# Side-chain changes in an antibody Fv against a plant SCP2 domain-containing protein

The target is an SCP2 domain-containing protein from Embryophyta.

Target sequence: MASTSTLKSAALLDQMKLHLASDAGKELSKKINFVYQFNISPKKIGIEEEIFTVDLKKGEVIKGACEGKPDATFSFKDEDFVKVATGKMNPQMAFMRGAMKIKGSLSAAQKFTPDIFPKPSKM

Starting Fv, with heavy (HC) and light (LC) chains each numbered sequentially: VH: QVQLVQSGAEVKKPGASVKVSCKASGYTFTTYLMHWVRQAPGQGLEWMGYIRPQRGRTKYNEKFRGKATMTSDTSASTAYMELSSLRSDDTAVYYCARALPRSRTFAYWGQGTTVTVSS VL: DIVMTQSPSTLSASVGDRVTITCKASQDIEDDLAWYQQKPGKAPKLLISDASDLQSGVPSRFSGSGSGTEFTLTISSLQPDDFATYFCQQNESTTWTFGQGTKLEIK

A model of the two together, with the target as the first chain:
Amino acid sequence: MASTSTLKSAALLDQMKLHLASDAGKELSKKINFVYQFNISPKKIGIEEEIFTVDLKKGEVIKGACEGKPDATFSFKDEDFVKVATGKMNPQMAFMRGAMKIKGSLSAAQKFTPDIFPKPSKM
Amino acid sequence: QVQLVQSGAEVKKPGASVKVSCKASGYTFTTYLMHWVRQAPGQGLEWMGYIRPQRGRTKYNEKFRGKATMTSDTSASTAYMELSSLRSDDTAVYYCARALPRSRTFAYWGQGTTVTVSS
Amino acid sequence: DIVMTQSPSTLSASVGDRVTITCKASQDIEDDLAWYQQKPGKAPKLLISDASDLQSGVPSRFSGSGSGTEFTLTISSLQPDDFATYFCQQNESTTWTFGQGTKLEIK
Repeated sequence: MASTSTLKSAALLDQMKLHLASDAGKELSKKINFVYQFNISPKKIGIEEEIFTVDLKKGEVIKGACEGKPDATFSFKDEDFVKVATGKMNPQMAFMRGAMKIKGSLSAAQKFTPDIFPKPSKM
Repeated sequence: QVQLVQSGAEVKKPGASVKVSCKASGYTFTTYLMHWVRQAPGQGLEWMGYIRPQRGRTKYNEKFRGKATMTSDTSASTAYMELSSLRSDDTAVYYCARALPRSRTFAYWGQGTTVTVSS
Repeated sequence: DIVMTQSPSTLSASVGDRVTITCKASQDIEDDLAWYQQKPGKAPKLLISDASDLQSGVPSRFSGSGSGTEFTLTISSLQPDDFATYFCQQNESTTWTFGQGTKLEIK
């Protein structure tokens, strides 16, 4: 993902992929059991987006559009995704400020938590 | 600018096969699914399936399973759809299409490739 | 598969008329419905996504409404360029199905 992307978020999604492959990550994936799509733009949401799929039903994190309908789609600009993923911005605040836009199931969206990423001190 | 440019019209005899190409430009080819849509003369639109170019993963509308084979060449940013054992009722215009990532609706279409199957 | 049924199949109208085309889904598809316009010999053109979201560059006389199982496309004042075939399409499931089309003809 990072090798084919200009976004800082791609490296964090690679870290998420490695985390989800661990025993703890597999348990978390089974608990959440949703499919998410992330549309991440360099500067402004909707412009020159890169698309990532986090399929917790299959345990997959890939660069590319979801094959079916995702349970929730998140849209961010790159720097705001980084803030949320590293714990510098609370997801609820990101949603209220428009830094994170959501389409789909709000209950599925609420299950997307920073626990999906490795803890920041391991970065 | 996103562009999808398809190969030219084909005339085939029953029993033959045909391979339609769709060359993509203006976006990262491997990021998006490439869809194929059929339109028989005077008829509506039918979704045939898609390919994920990165790994060649496909999903077919069951109606076209065994009839259509979708492949891609990521180095050429080109998707292909092959139709086998052609019959006269395979005569149609075949489109490639790419969806918008948020709405999953087809914003970008190739110009269409007419395949005519006649004896 | 989700069956999409359009009505009418053919609609005759004059320039300046308000026209409405209906699309019914065989099951609840929320707002996961698109409308396309197609002119002879041309690829379809996306007009509306998510039941009511007008695509960039589409004239404001086009509007969409509905949710669940029943949807409408409205053209508020028909123009000569609007004579075409219109298709609805669902994208709620892991497949994509189209309505059979509505041909809008000059009266």

All structures and binding outcomes here are computational predictions, not measurements.

## 1. HC L33S

HC Leu33, in CDR-H1, rests against target Glu67. Our model suggests that changing it to serine greatly hinders recognition relative to the starting design. No reliable pose emerges, possibly because serine is too short and polar to support Glu67 as leucine does.

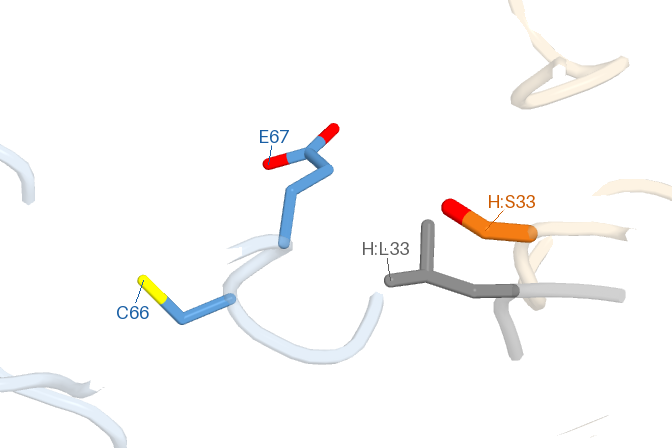
HC L33S beside target Cys66 and Glu67, with the old side chain gray, the new one orange and target residues blue. The close-ups each come from a single predicted structure, whose polar contacts are dashed; the description keeps to bonds found in a majority of the models.

## 2. HC P101L

HC Pro101, in CDR-H3, contacts target Ile51 and makes a backbone hydrogen bond to target Gln37. The complex bearing P101L is likely looser than with the running best. Its geometry is uncertain, but leucine may be too bulky to lie against these target strands.

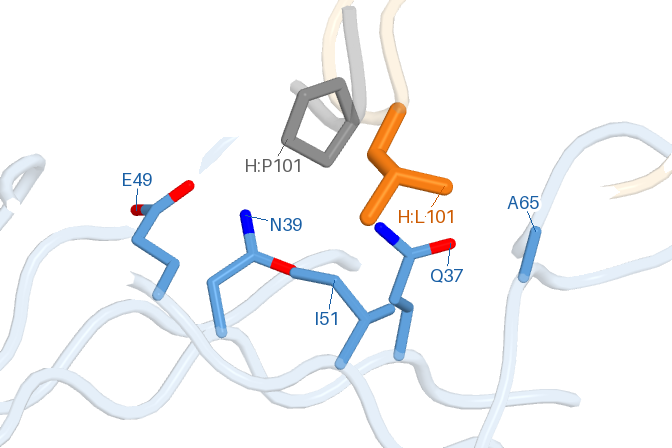
HC P101L with target Gln37, Asn39, Glu49 and Ile51.

## 3. HC R104L

HC Arg104, in CDR-H3, lies against target Lys69. The predicted effect of R104L is a large decrease in binding, and the starting design remains the running best. The variant cannot be placed reliably. Since removing a like charge does not help, arginine's reach or polar tip may matter for shaping this site.

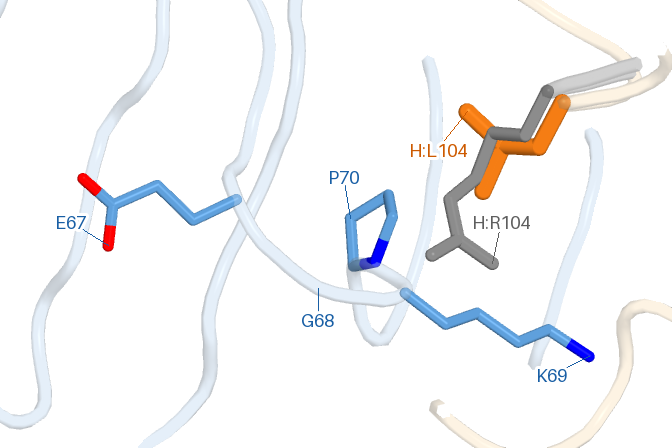
HC R104L with target Glu67, Gly68, Lys69 and Pro70.

## 4. LC W96Y

LC Trp96, in CDR-L3, only grazes target Glu67. After W96Y, the binder is predicted to hold the target more tightly than the running best does, and the change is carried forward. Tyrosine is equally peripheral, and HC Arg57 stops packing against Glu67. These contacts do not explain the gain, although a smaller ring might fit better between the antibody's domains.

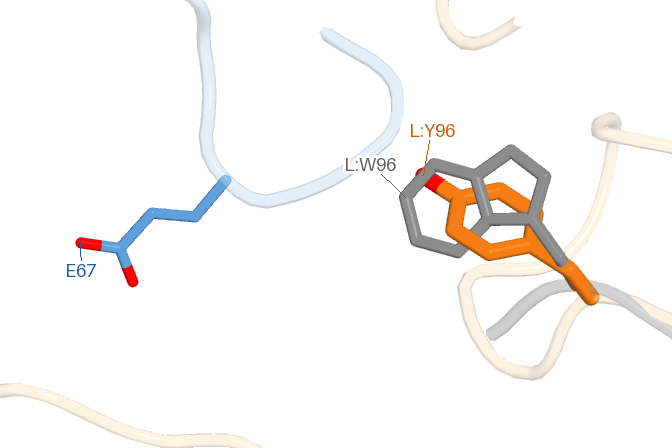
LC W96Y with target Glu67.

## 5. HC P101S

Serine replaces HC Pro101, the partner of target Gln37 and Ile51. The predicted binding outlook is neutral, so proline stays. Serine keeps both contacts and adds a hydrogen bond to target Glu49, while HC Tyr32 meets Ile51 and HC Arg57 again leans on target Glu67. Taken with P101L, this suggests that compactness matters more here than the proline ring.

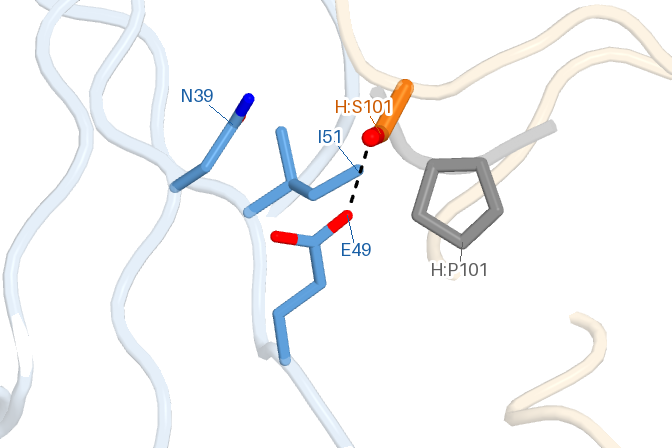
HC P101S with target Asn39, Glu49 and Ile51.

## 6. HC R52H

HC Arg52, in CDR-H2, engages the target by packing against Ile62, hydrogen bonding to the Ala65 backbone and forming a salt bridge with Glu67. Modelled in complex, the R52H variant seems no different as a binder and is not retained.

Histidine merely rests against Glu67, and HC Arg57 loses its salt bridge to target Glu60. However, HC Arg55 takes over the Ile62 contact and the Glu67 salt bridge, despite approaching the like charge of target Lys58. This neighbouring arginine plausibly compensates for the one removed.

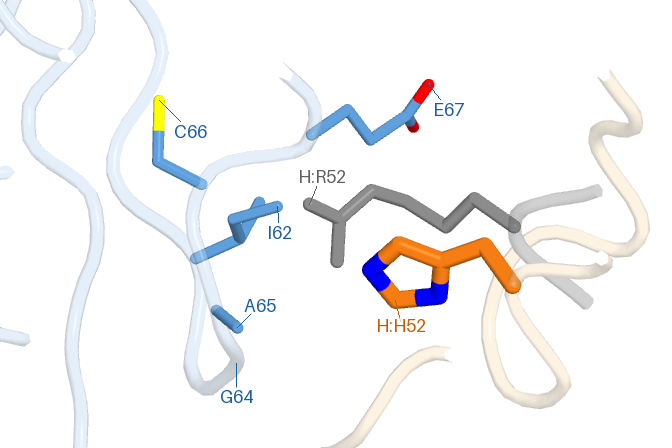
HC R52H with target Ile62, Ala65 and Glu67.

## 7. HC T31V

HC Thr31, in CDR-H1, touches target Lys63 and shares a main-chain hydrogen bond with target Ala65. Our model suggests that T31V has little effect on recognition, and threonine stays. Valine keeps the Lys63 contact but loses the hydrogen bond. Its similar size and branched shape may be enough at this position.

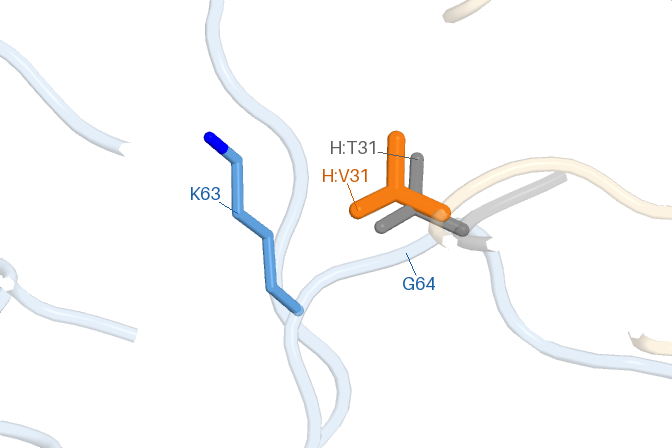
HC T31V with target Lys63 and Gly64.

## 8. HC Y50E

HC Tyr50, in CDR-H2, sits against target Glu67. The complex bearing Y50E is predicted to be far looser than with the running best. No dependable pose is obtained. The likely cost is twofold, as glutamate removes an aromatic surface and brings a negative charge close to an acidic target residue.

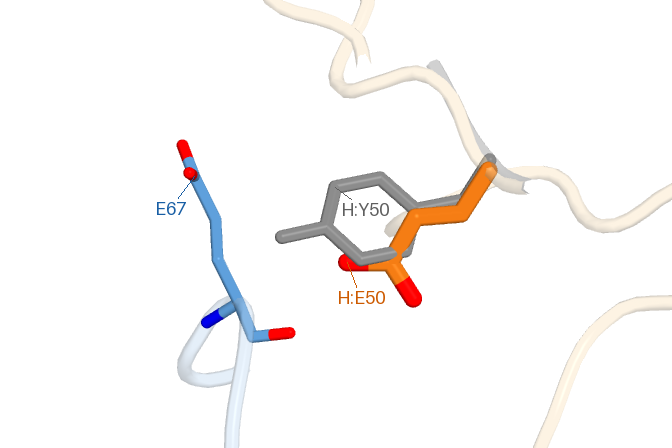
HC Y50E laid onto the earlier design's pose, with target Glu67.

## 9. LC T95P

LC Thr95, in CDR-L3, has no persistent contact with the target. The computed effect of T95P is an increase in binding, making this variant the running best. Proline also stays clear of the target, but HC Arg102 gains a backbone hydrogen bond to target Gln37 and contact with target Asn39. Proline restricts backbone motion, so it may steady CDR-L3 and indirectly position CDR-H3.

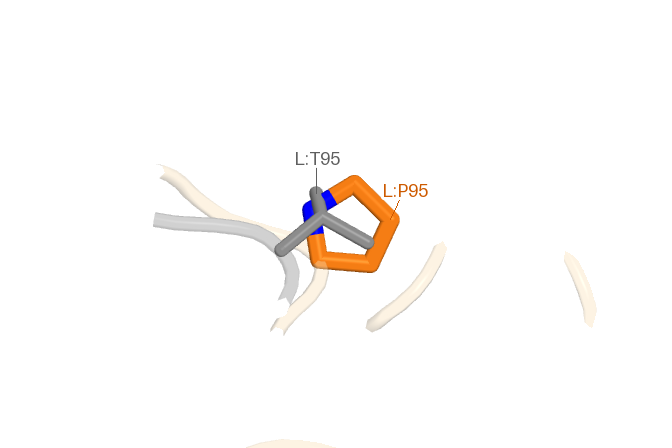
LC T95P, with no target residue near enough to draw.

## 10. HC R52K

HC Arg52 now touches target Ile62 and Glu67, keeping its hydrogen bond to the Ala65 backbone and its Glu67 salt bridge. After R52K, the binder is expected to hold the target more loosely than the running best does.

Lysine retains only the packing against Glu67. HC Arg57 loses target Glu60 and HC Arg102 loses target Gln37 and Asn39, although HC Thr31 and Tyr32 gain contacts. Positive charge alone appears insufficient: lysine lacks arginine's flat array of hydrogen-bond donors, and HC Arg55 does not step in as it does with histidine.

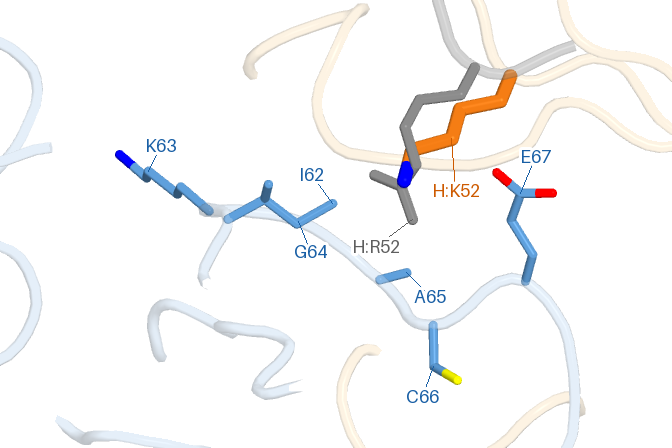
HC R52K with the target segment from Ile62 to Glu67.

## 11. HC R55S

In the running best, HC Arg55 of CDR-H2 has no stable target partner. The predicted binding outlook for R55S is positive, and the change is kept. Serine has no stable partner either, and HC Arg102 loses its backbone bond to target Gln37, so the contacts offer no explanation. Relief of charge crowding in an arginine-rich loop is one possibility.

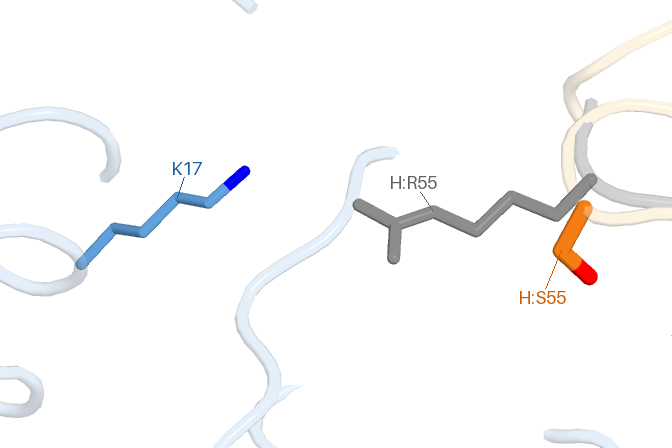
HC R55S with target Lys17.

## 12. LC S52T

LC Ser52, in CDR-L2, makes no lasting target contact. Modelled in complex, the S52T variant seems to bind about as well as the running best, which is unchanged. Threonine likewise finds no partner, as is reasonable for a conservative change outside the interface.

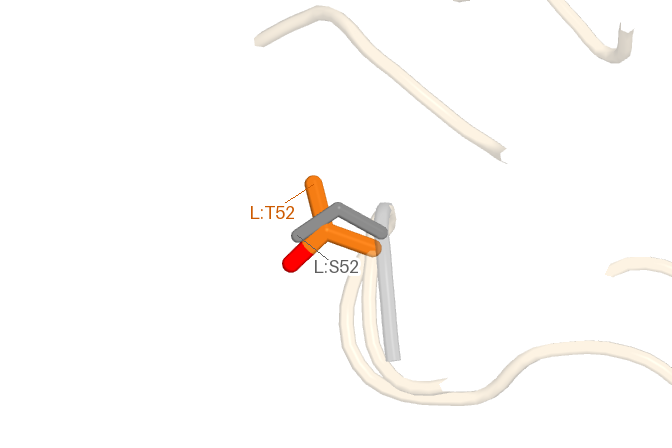
LC S52T, with no target residue within drawing range.

## 13. HC T105A

HC Thr105, in CDR-H3, does not consistently touch the target. Our model suggests that T105A enhances recognition, and this variant becomes the running best.

Alanine adds no contact of its own, but HC Thr28 gains hydrogen bonds to target Glu48, and HC Thr31 moves from target Lys63 to Ile51. Packing is lost between HC Pro101 and Ile51 and between HC Arg102 and target Glu49. The smaller side chain may let the heavy-chain loops settle differently.

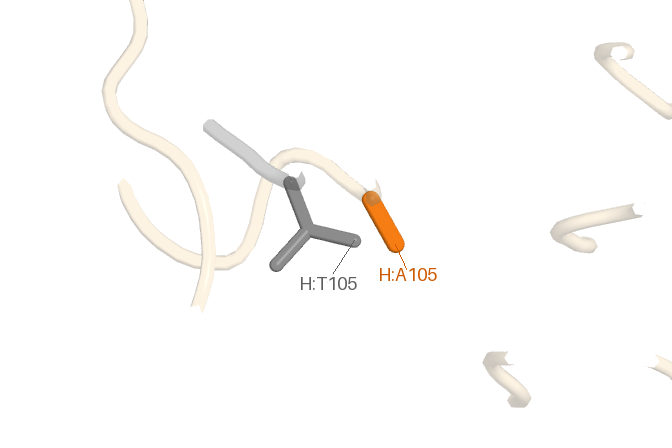
HC T105A, with no target residue close enough to show.

## 14. HC L33Y

Tyrosine replaces HC Leu33, which still rests against target Glu67. The resulting complex is predicted to be much looser than with the running best.

Tyrosine touches target Cys66 as well as Glu67, and new contacts elsewhere include a hydrogen bond from HC Tyr50 to Glu67. Yet HC Thr28 loses target Glu48, and HC Thr31 returns from target Ile51 to Lys63. The larger ring may displace CDR-H1, so extra local contact need not mean a better fit.

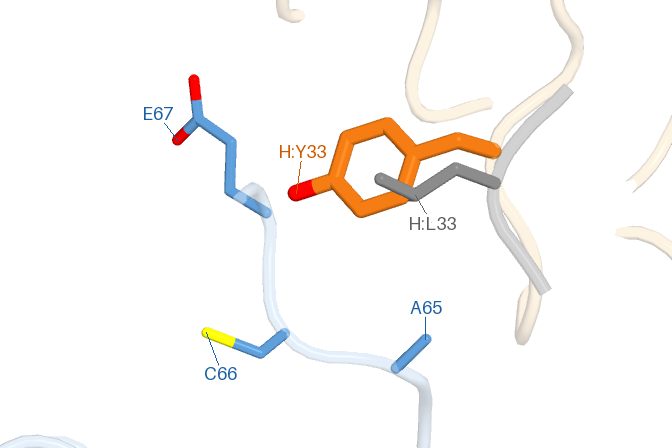
HC L33Y with target Ala65, Cys66 and Glu67.

## 15. HC T30I

HC Thr30, in CDR-H1, only brushes target Lys63 and Gly64. The computed binding change for T30I is essentially none, and threonine stays. Isoleucine makes the same glancing contacts, so its added hydrophobic surface probably goes unused.

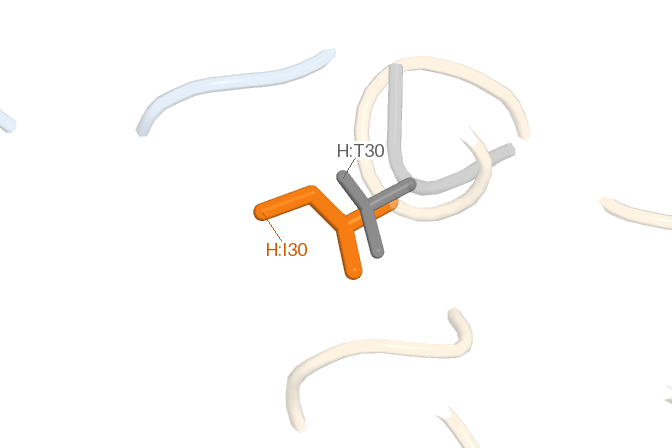
HC T30I, with no target residue near enough to draw.

## 16. HC L33R

Arginine replaces HC Leu33 at its contact with target Glu67. After L33R, the binder is predicted to hold the target far more loosely than the running best does. No trustworthy pose results. Although arginine could in principle pair with glutamate, the serine, tyrosine and arginine variants together suggest a space suited to a medium-sized nonpolar side chain.

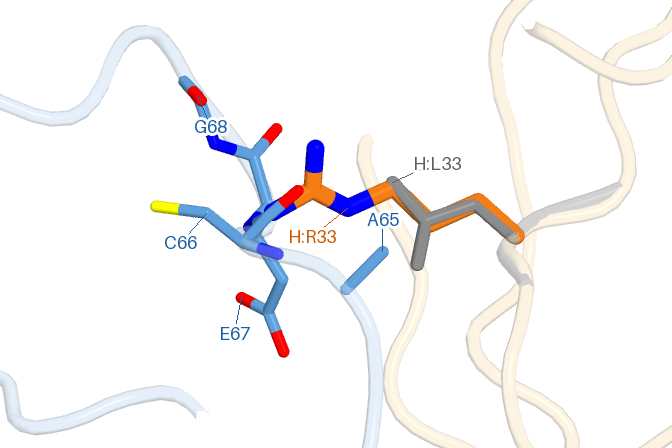
HC L33R laid onto the earlier design's pose, with target Ala65 to Gly68.

## 17. HC T31L

HC Thr31 now contacts target Ile51 and shares a main-chain hydrogen bond with target Ala65. Modelled in complex, the T31L variant is seemingly a weaker binder and is not retained.

Leucine keeps the Ala65 bond but lies against target Lys63 and Gly64 instead of Ile51. HC Arg104 gains contact with target Gly68, while hydrogen bonds from HC Thr28 to target Glu48 and from HC Pro101 to target Asn39 disappear. Since valine is tolerated in an earlier background, leucine's greater length is the likelier problem than its hydrophobicity.

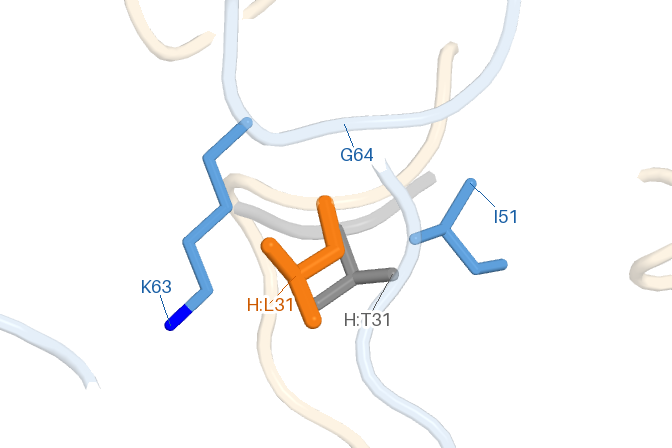
HC T31L with target Ile51, Lys63 and Gly64.

## The best design and what the target favors

The best design carries HC R55S/T105A and LC T95P/W96Y. It has a confidently modelled interface and is predicted to bind far better than the start.

Its sequence: VH: QVQLVQSGAEVKKPGASVKVSCKASGYTFTTYLMHWVRQAPGQGLEWMGYIRPQSGRTKYNEKFRGKATMTSDTSASTAYMELSSLRSDDTAVYYCARALPRSRAFAYWGQGTTVTVSS VL: DIVMTQSPSTLSASVGDRVTITCKASQDIEDDLAWYQQKPGKAPKLLISDASDLQSGVPSRFSGSGSGTEFTLTISSLQPDDFATYFCQQNESTPYTFGQGTKLEIK

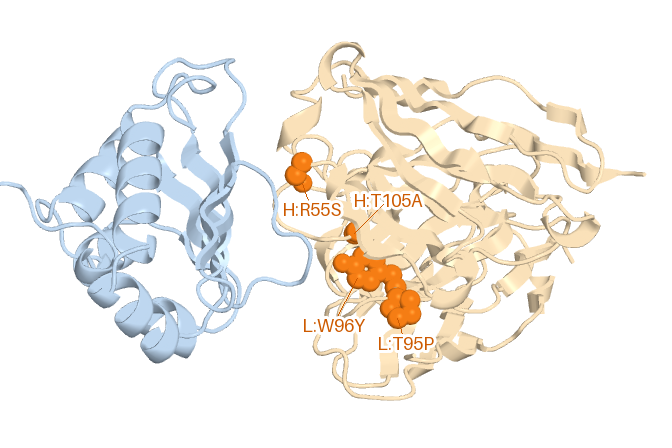
The whole final complex, with the target pale blue, the binder pale orange and side chains that differ from the start as orange spheres.

The predictions favor a binder that surrounds the target loop bearing Glu67 and Lys69. Around Glu67, they favor a medium nonpolar residue (HC Leu33), an aromatic one (HC Tyr50) and salt-bridging arginines (HC Arg52 and Arg57, the latter also reaching target Glu60). Target Lys69 lies against HC Arg104 and pairs with LC Glu30, Asp32 and Glu92, while LC Asp50 pairs with target Lys103. These acidic positions are not varied, so their importance is inferred from contacts alone.

Against the target strands, compact residues are favored: threonine or valine at HC 31, and proline or serine at HC 101. HC Thr28 and Arg102 extend the interface to target Glu48 and Glu49, respectively.

The predictions disfavor leucine at HC 31, 101 or 104, a small polar, bulky or charged residue at HC 33, an acid at HC 50 and lysine at HC 52. They favor preserving the direct contacts and adjusting the supporting loop positions, since every retained change involves a residue with little or no target contact.